# A nanobody meets a tyrosine on a bacterial helix

Near the end of a short helix, the target presents a tyrosine, whose broad aromatic ring offers a binder a surface to lean on. The target is a protein from uncultured bacterium extrachromosomal DNA RGI00923, and the binder is a nanobody of 113 residues.

Target sequence: MIFLYYLSHEIYVNTQNSILCDKIYYLNKIMNGVDLFYAIELPQKFGAEHPLGSVMGRAKYSEGFFFYQGCTVGGTVGKNAKIYYPVLGENVQMFANSSILGRCKVGDNVKIGAGALVKNEDIPSDSIVFGQSPNLIIKHIK

Starting nanobody: DVQLVESGGGLVQPGGSLRLSCAASESIDDFYPMAWYRQGPGEQRELVAVITPLDRLNYADSVKGRFTISRDNAKNMVYLLMSNLRPEDTAVYYCNRLNEDPWGQGTQVTVSS

Backbone model:
Amino acid sequence: MIFLYYLSHEIYVNTQNSILCDKIYYLNKIMNGVDLFYAIELPQKFGAEHPLGSVMGRAKYSEGFFFYQGCTVGGTVGKNAKIYYPVLGENVQMFANSSILGRCKVGDNVKIGAGALVKNEDIPSDSIVFGQSPNLIIKHIK
Amino acid sequence: DVQLVESGGGLVQPGGSLRLSCAASESIDDFYPMAWYRQGPGEQRELVAVITPLDRLNYADSVKGRFTISRDNAKNMVYLLMSNLRPEDTAVYYCNRLNEDPWGQGTQVTVSS
Repeated sequence: MIFLYYLSHEIYVNTQNSILCDKIYYLNKIMNGVDLFYAIELPQKFGAEHPLGSVMGRAKYSEGFFFYQGCTVGGTVGKNAKIYYPVLGENVQMFANSSILGRCKVGDNVKIGAGALVKNEDIPSDSIVFGQSPNLIIKHIK
Repeated sequence: DVQLVESGGGLVQPGGSLRLSCAASESIDDFYPMAWYRQGPGEQRELVAVITPLDRLNYADSVKGRFTISRDNAKNMVYLLMSNLRPEDTAVYYCNRLNEDPWGQGTQVTVSS
């Protein structure tokens, strides 16, 4: 999983061979059941545990990013058909079947609880998040 | 759609320097690798430099050590600082999101004695 993402991303950044990037991206989907698009930039070291069914879309990712199965990161359509994308701080962890969608500024050291949906809502640093936007439960972790 | 406008080209002597600017109509630098390309007379467009959302830099071998790509996210600007310019650097320079269409008009750089 991680190797195939980095291989496709290195080809993307260093060449204009979109066909080869597409093939490696598709291979990663077949072999590992994950959607790690080659044009996103995941940090030098990121991790996953049981990542089946996860989709890592366009967003800003930072060091220490970690995700479980069935997670989704991606944009939402806002005013005037503009697409808004998440911005993730350092050491963000996404637990099983959690989502971060749209205009979200997520701070450092944030845990997105299993099944949580964060949509168009900012999350402060040092937090654990439960529930679904706009009715999130956000607890500070010291 | 995001609009990108290149500027800062001109006529310069060999060994000279120029700074090209790329103004984006909205904030995209956090989400897209940004690139400078160039197209010389009778040549195909080539990738010159890349800056990624995590500030990873990549350069074509022909410009490595002479050109520097940078950005200012607050101003939605991407720059190309070109130093020690050579006649073979003569081209129309374009800024874009990496591997995206459409292209702007570019900015002409001419290196001549």

Every structure and binding outcome here comes from prediction, and none from experiment. Numbering runs sequentially along each chain, without an antibody scheme. Each trial changes the baseline, meaning the best design so far.

That tyrosine is the target's Tyr12, and all three of the nanobody's binding loops, CDR1 to CDR3, reach its helix. CDR1 also covers a target loop running from Arg58 to Lys60, while CDR2 lies against the target's Glu41.

## CDR1 beside the tyrosine

The first trial makes two changes in CDR1, I28V and P33S. The binder's Ile28 has no lasting contact with the target, while its Pro33 rests against the target's Tyr12. The pair is predicted to improve binding and becomes the baseline.

Val28 also stays clear of the target, Ser33 only grazes Tyr12, and the binder's Val50 now meets the target's Val13. Replacing a rigid proline may let the loop settle differently, but neither change is tested alone, so neither can take the credit.

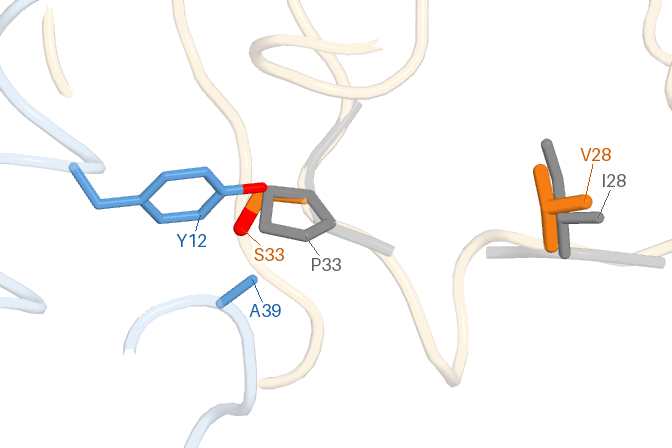
P33S and I28V, with the target's Tyr12 and Ala39; in the close-ups, old side chains are gray, new ones orange and target residues blue. In every panel, a dashed line is a polar contact in that particular model; a bond that most other predictions lack is treated as absent in the text.

## CDR2 along the helix

R56V replaces a binder arginine that forms a salt bridge with the target's Glu10. Predicted affinity is lower, and Arg56 stays.

Val56 merely brushes the target's Glu41. The binder's Thr52 also loses the target's Val13, and its Asn58 loses a hydrogen bond to the target's Asn14. The long, positive side chain probably helps hold this stretch of CDR2 against the helix.

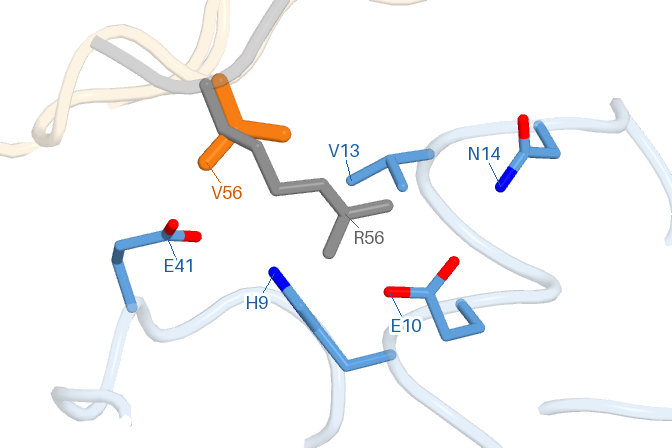
R56V, shown with the target's His9, Glu10, Val13, Asn14 and Glu41.

Next, N58F changes the binder asparagine that hydrogen-bonds to the target's Asn14. The calculation strongly disfavors it.

Phe58 lies against the target's Val13 and Asn14, but its ring cannot supply the hydrogen bond, and the binder's Val50 parts from Val13. A small polar group seems to suit this spot better than a bulky hydrophobic one.

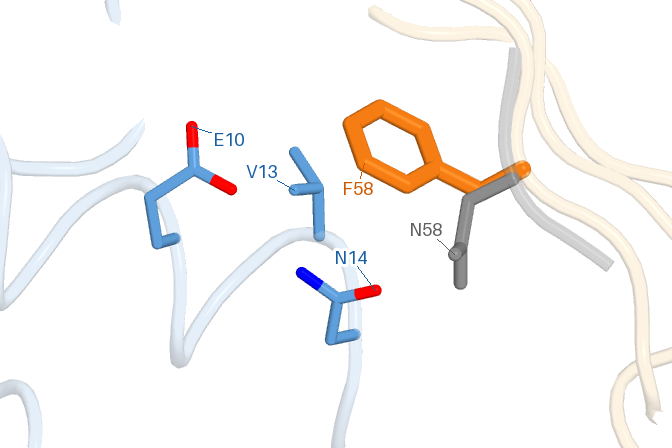
N58F beside the target's Glu10, Val13 and Asn14.

## CDR1 on the target's loops

F31Q changes a binder phenylalanine that nestles among the target's Arg58, Ala59, Lys60, Tyr85 and Val87, with its backbone hydrogen-bonded to Arg58. This is expected to hurt binding badly.

The variant yields no reliable bound arrangement, so its contacts cannot be read. The likely cost is the ring: flexible, polar glutamine is a poor substitute for a flat surface covering nonpolar groups and the carbon stems of arginine and lysine.

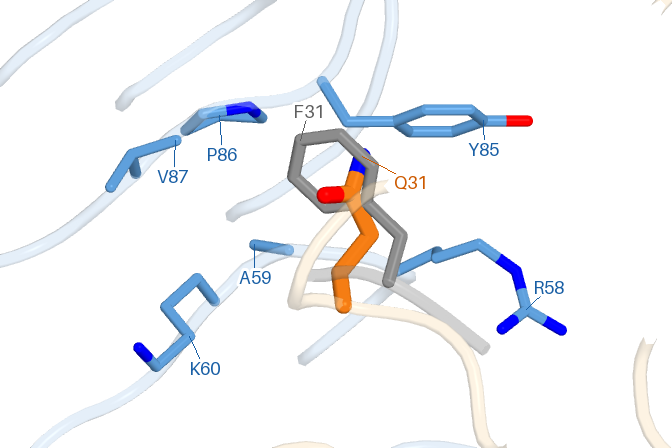
F31Q among the target's Arg58, Ala59, Lys60, Tyr85, Pro86 and Val87.

## CDR3 and CDR2 around the helix

In CDR3, N99G removes the side chain of the binder's Asn99, which sits against the target's Tyr12. The change is predicted to impair binding.

Gly99 makes only glancing contact with the target's Tyr12 and Gln16. Lost packing may explain this, as may the extra freedom glycine gives a loop.

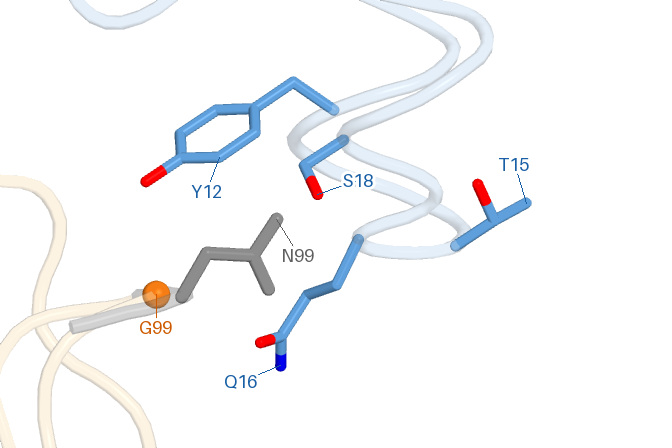
N99G near the target's Tyr12, Thr15, Gln16 and Ser18.

The following trial combines L54F with N99R. The binder's Leu54, in CDR2, touches the target's Glu41 and Pro43, and Asn99 again starts on Tyr12. Together the changes are disfavored by the calculation.

Phe54 keeps those neighbors and adds the target's Leu42, Tyr61 and Ser62, while Arg99 leaves Tyr12 for Gln16. The binder gains a hydrogen bond from Tyr32 to the target's Tyr85 and a salt bridge from Glu100 to the target's Arg58, but its Thr52 no longer hydrogen-bonds to Glu41. The losses may outweigh the gains, though the trial cannot assign blame to either change.

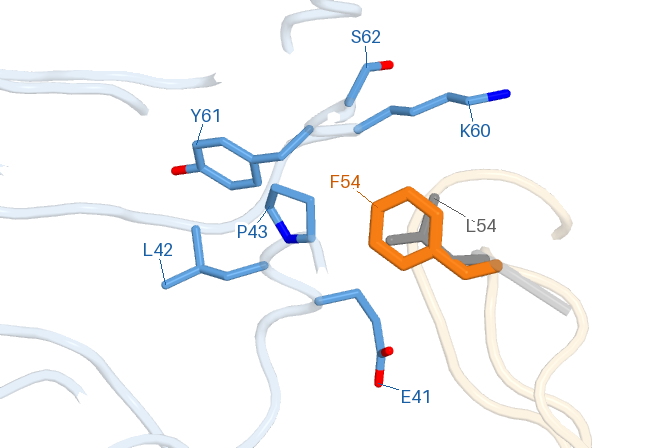
L54F with the target's Glu41, Leu42, Pro43, Lys60, Tyr61 and Ser62.

N99Y puts an aromatic ring where the binder's Asn99 meets the target's Tyr12. Predicted affinity falls, so the asparagine remains.

Tyr99 lies against the target's Tyr12, Thr15 and Gln16 and hydrogen-bonds to their backbone. These contacts look attractive and do not explain the result.

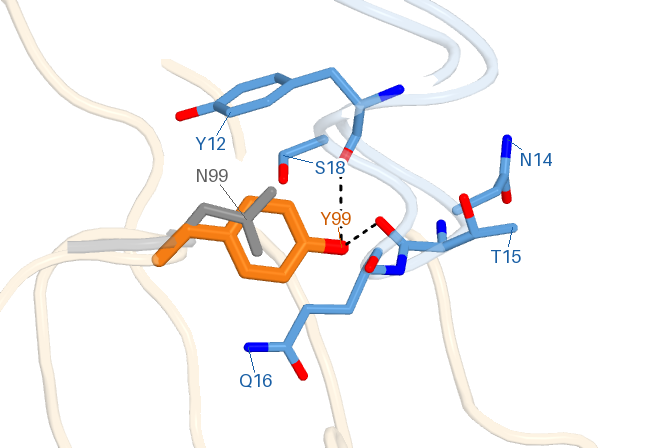
N99Y alongside the target's Tyr12, Asn14, Thr15, Gln16 and Ser18.

One position earlier, L98F replaces a binder leucine that leans on the target's Tyr12 and hydrogen-bonds to it through its own backbone. The change is predicted to be very damaging.

No trustworthy placement emerges for the variant. A wide, rigid ring may simply not fit against this end of the helix.

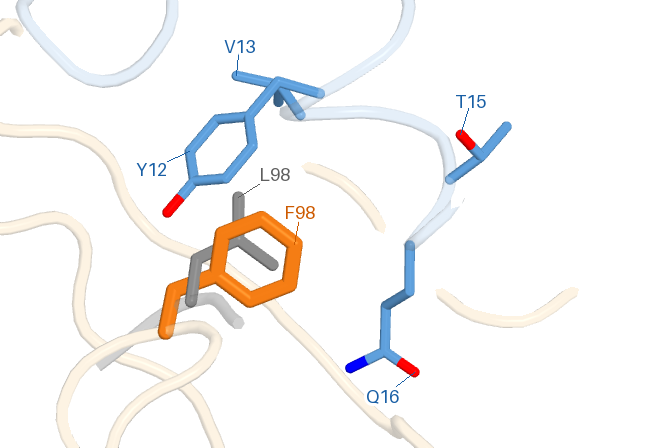
L98F by the target's Tyr12, Val13, Thr15 and Gln16.

Back in CDR2, N58W exchanges the binder's Asn58, the hydrogen-bond partner of the target's Asn14, for tryptophan. Predicted affinity is far lower.

The prediction cannot place this nanobody with confidence. Taken with phenylalanine, the result suggests that large aromatics fit poorly here.

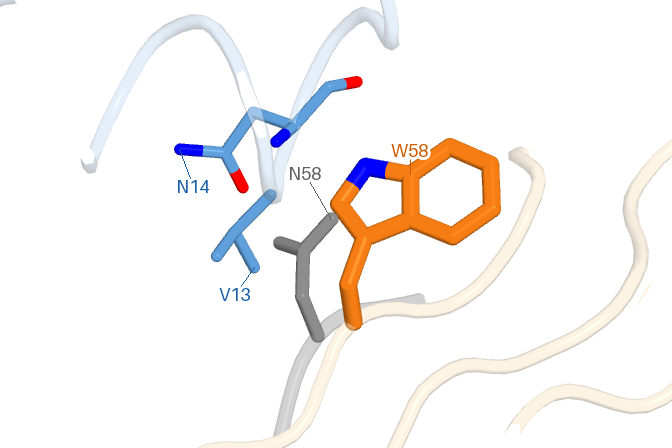
N58W next to the target's Val13 and Asn14.

L98K substitutes lysine for the binder's Leu98, with its packing and backbone hydrogen bond to the target's Tyr12. The change is predicted to be advantageous and joins I28V and P33S in the baseline.

Lys98 keeps both interactions, touches the target's Val13, and hydrogen-bonds to the backbone of the target's Tyr12 and Thr15. The end of a helix exposes carbonyl oxygens, so lysine plausibly caps them with its positive tip while its slender stem does the packing. Elsewhere, the binder's Leu47 reaches the target's Thr15, and the Tyr32 hydrogen bond to the target's Tyr85 and Glu100 salt bridge to the target's Arg58 both appear.

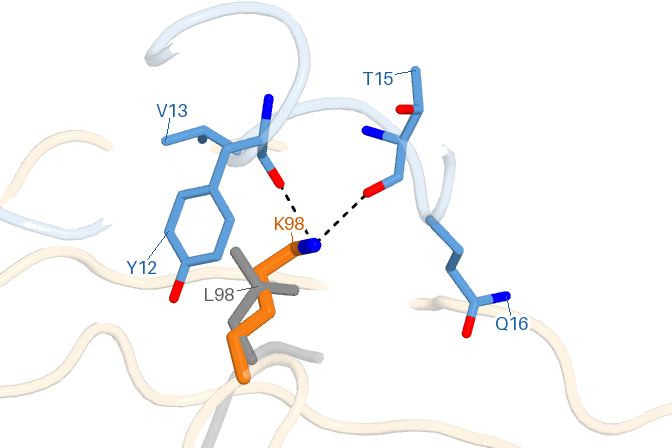
L98K with the target's Tyr12, Val13, Thr15 and Gln16.

## CDR2 at the Glu41 loop

L54F now comes alone, on the baseline carrying Lys98, where the binder's Leu54 rests on the target's Glu41 and Pro43. It is predicted to impair binding severely.

This time no dependable complex is found. The ring may crowd the target's loop, which would also fit the earlier paired trial, although the backgrounds differ.

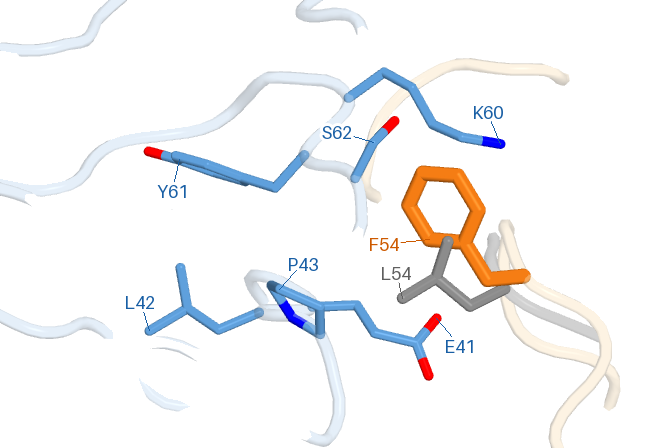
L54F laid onto the earlier design's pose, with the target's Glu41, Leu42, Pro43, Lys60, Tyr61 and Ser62.

## The helix end and the surface around Tyr12

K98A shortens the binder lysine that touches the target's Tyr12 and Val13 and hydrogen-bonds to the backbone at the helix end. The calculation disfavors it by a wide margin.

Ala98 retains only packing against Tyr12. The binder's Leu47 loses the target's Thr15 and its Asn99 loses Tyr12, although its Tyr37 gains a hydrogen bond to the target's Gln16. Alanine apparently lacks both the reach and the polar tip that serve this position.

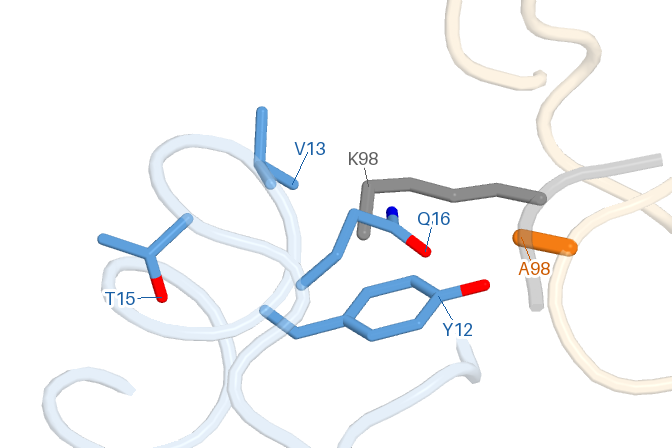
K98A facing the target's Tyr12, Val13, Thr15 and Gln16.

K98P swaps the same lysine, with its packing and hydrogen bonds at the helix end, for proline. This is expected to hurt a great deal.

Pro98 touches Tyr12 but makes none of those hydrogen bonds, having neither a backbone NH nor a polar side chain. The binder's Asn99 picks up the target's Ser18, but Leu47 leaves the target's Gln16, Leu54 leaves the target's Pro43, and the Glu100 salt bridge disappears. Such scattered losses suggest that the whole nanobody shifts.

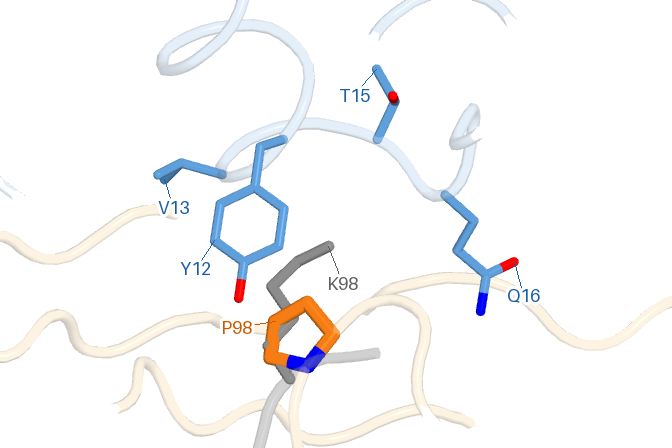
K98P against the target's Tyr12, Val13, Thr15 and Gln16.

Another trial pairs L54I with N99F, changing the binder's Leu54 on the target's Glu41 and Pro43, and its Asn99 on the target's Tyr12. Predicted affinity is lower, and the baseline stands.

Ile54 keeps only Glu41, while Phe99 spreads over the target's Tyr12, Gln16, Ser18, Cys21 and Tyr38. The binder's Ser33 settles on Tyr12, and its Tyr37 and Lys98 hydrogen-bond to Gln16. However, Lys98 loses its backbone bond to Tyr12, Thr52 its bond to Glu41, and Leu47 its contact with the target's Thr15. The new contacts may come at the expense of better ones, but the two changes cannot be separated.

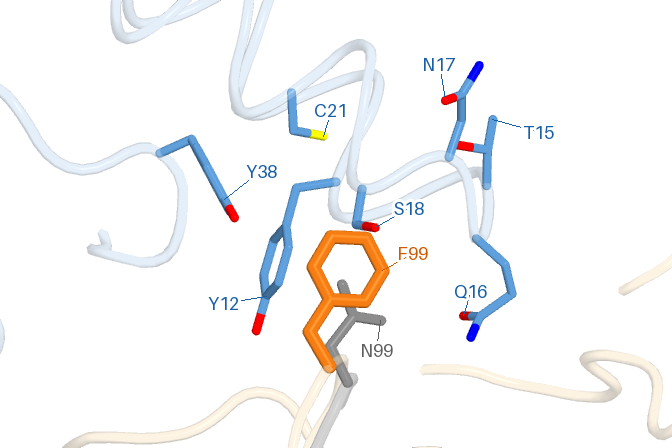
N99F amid the target's Tyr12, Thr15, Gln16, Asn17, Ser18, Cys21 and Tyr38.

In CDR1, S33Y enlarges the binder serine that just grazes the target's Tyr12. The change is predicted to be highly damaging.

Tyr33 presses against the target's His9, Tyr12 and Ala39, hydrogen-bonding to His9 and to the backbone of the target's Ala39 and Ile40. The binder's Asn58 also gains the target's Val13. Yet the binder loses Glu26's salt bridge to the target's Lys82, Tyr32's bond to Tyr85 and Leu54's contact with Pro43. The large ring may wedge the partners out of their earlier fit.

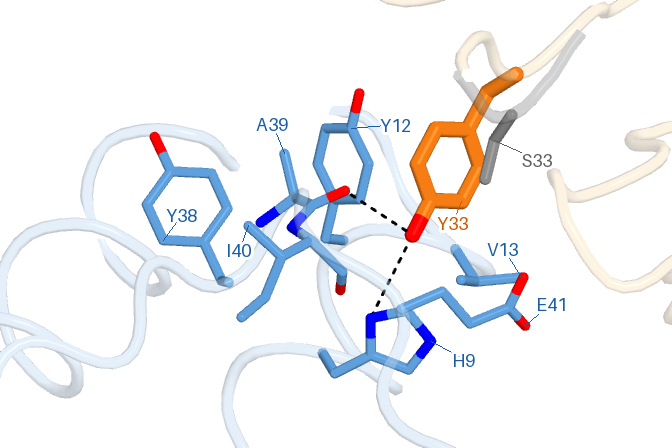
S33Y surrounded by the target's His9, Tyr12, Val13, Tyr38, Ala39, Ile40 and Glu41.

## What this target wants from a binder

The best design carries I28V, P33S and L98K. The calculation favors it strongly over the starting nanobody, with moderate confidence in the modelled interface.

Final sequence: DVQLVESGGGLVQPGGSLRLSCAASESVDDFYSMAWYRQGPGEQRELVAVITPLDRLNYADSVKGRFTISRDNAKNMVYLLMSNLRPEDTAVYYCNRKNEDPWGQGTQVTVSS

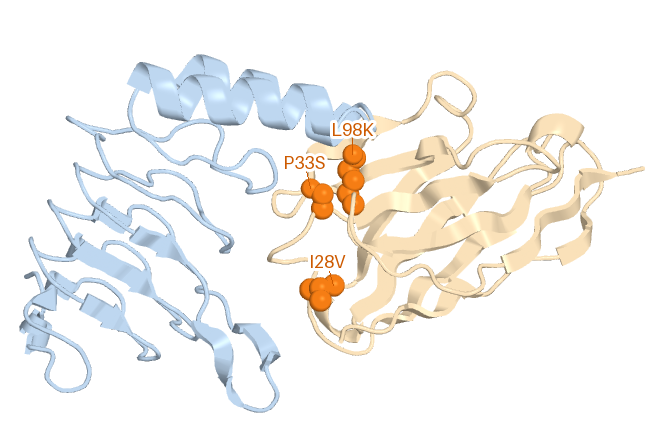
The whole final complex, with the target pale blue, the binder pale orange and the side chains that differ from the start as orange spheres.

The predictions favor two anchors on the binder: a slender, positive Lys98 at the end of the target's Tyr12 helix, and an aromatic Phe31 among the target's Arg58, Lys60, Tyr85 and Val87. Along the helix, they prefer the binder's Arg56 opposite the target's Glu10, a compact polar Asn58 beside the target's Asn14, and Asn99 and a small residue at 33 near Tyr12. Leucine is the preferred residue at binder position 54, against the target's Glu41 and Pro43.

The model also has salt bridges from the binder's Glu26, Asp30 and Glu100 to the target's Lys82, Lys60 and Arg58 respectively, though no trial changes these binder residues.

The calculations argue against aromatic rings at binder positions 33, 54, 58, 98 and 99, against glycine at 99, and against alanine or proline at 98. They favor side chains that fit while preserving the surrounding interactions, even when a bulkier one would touch more of the target.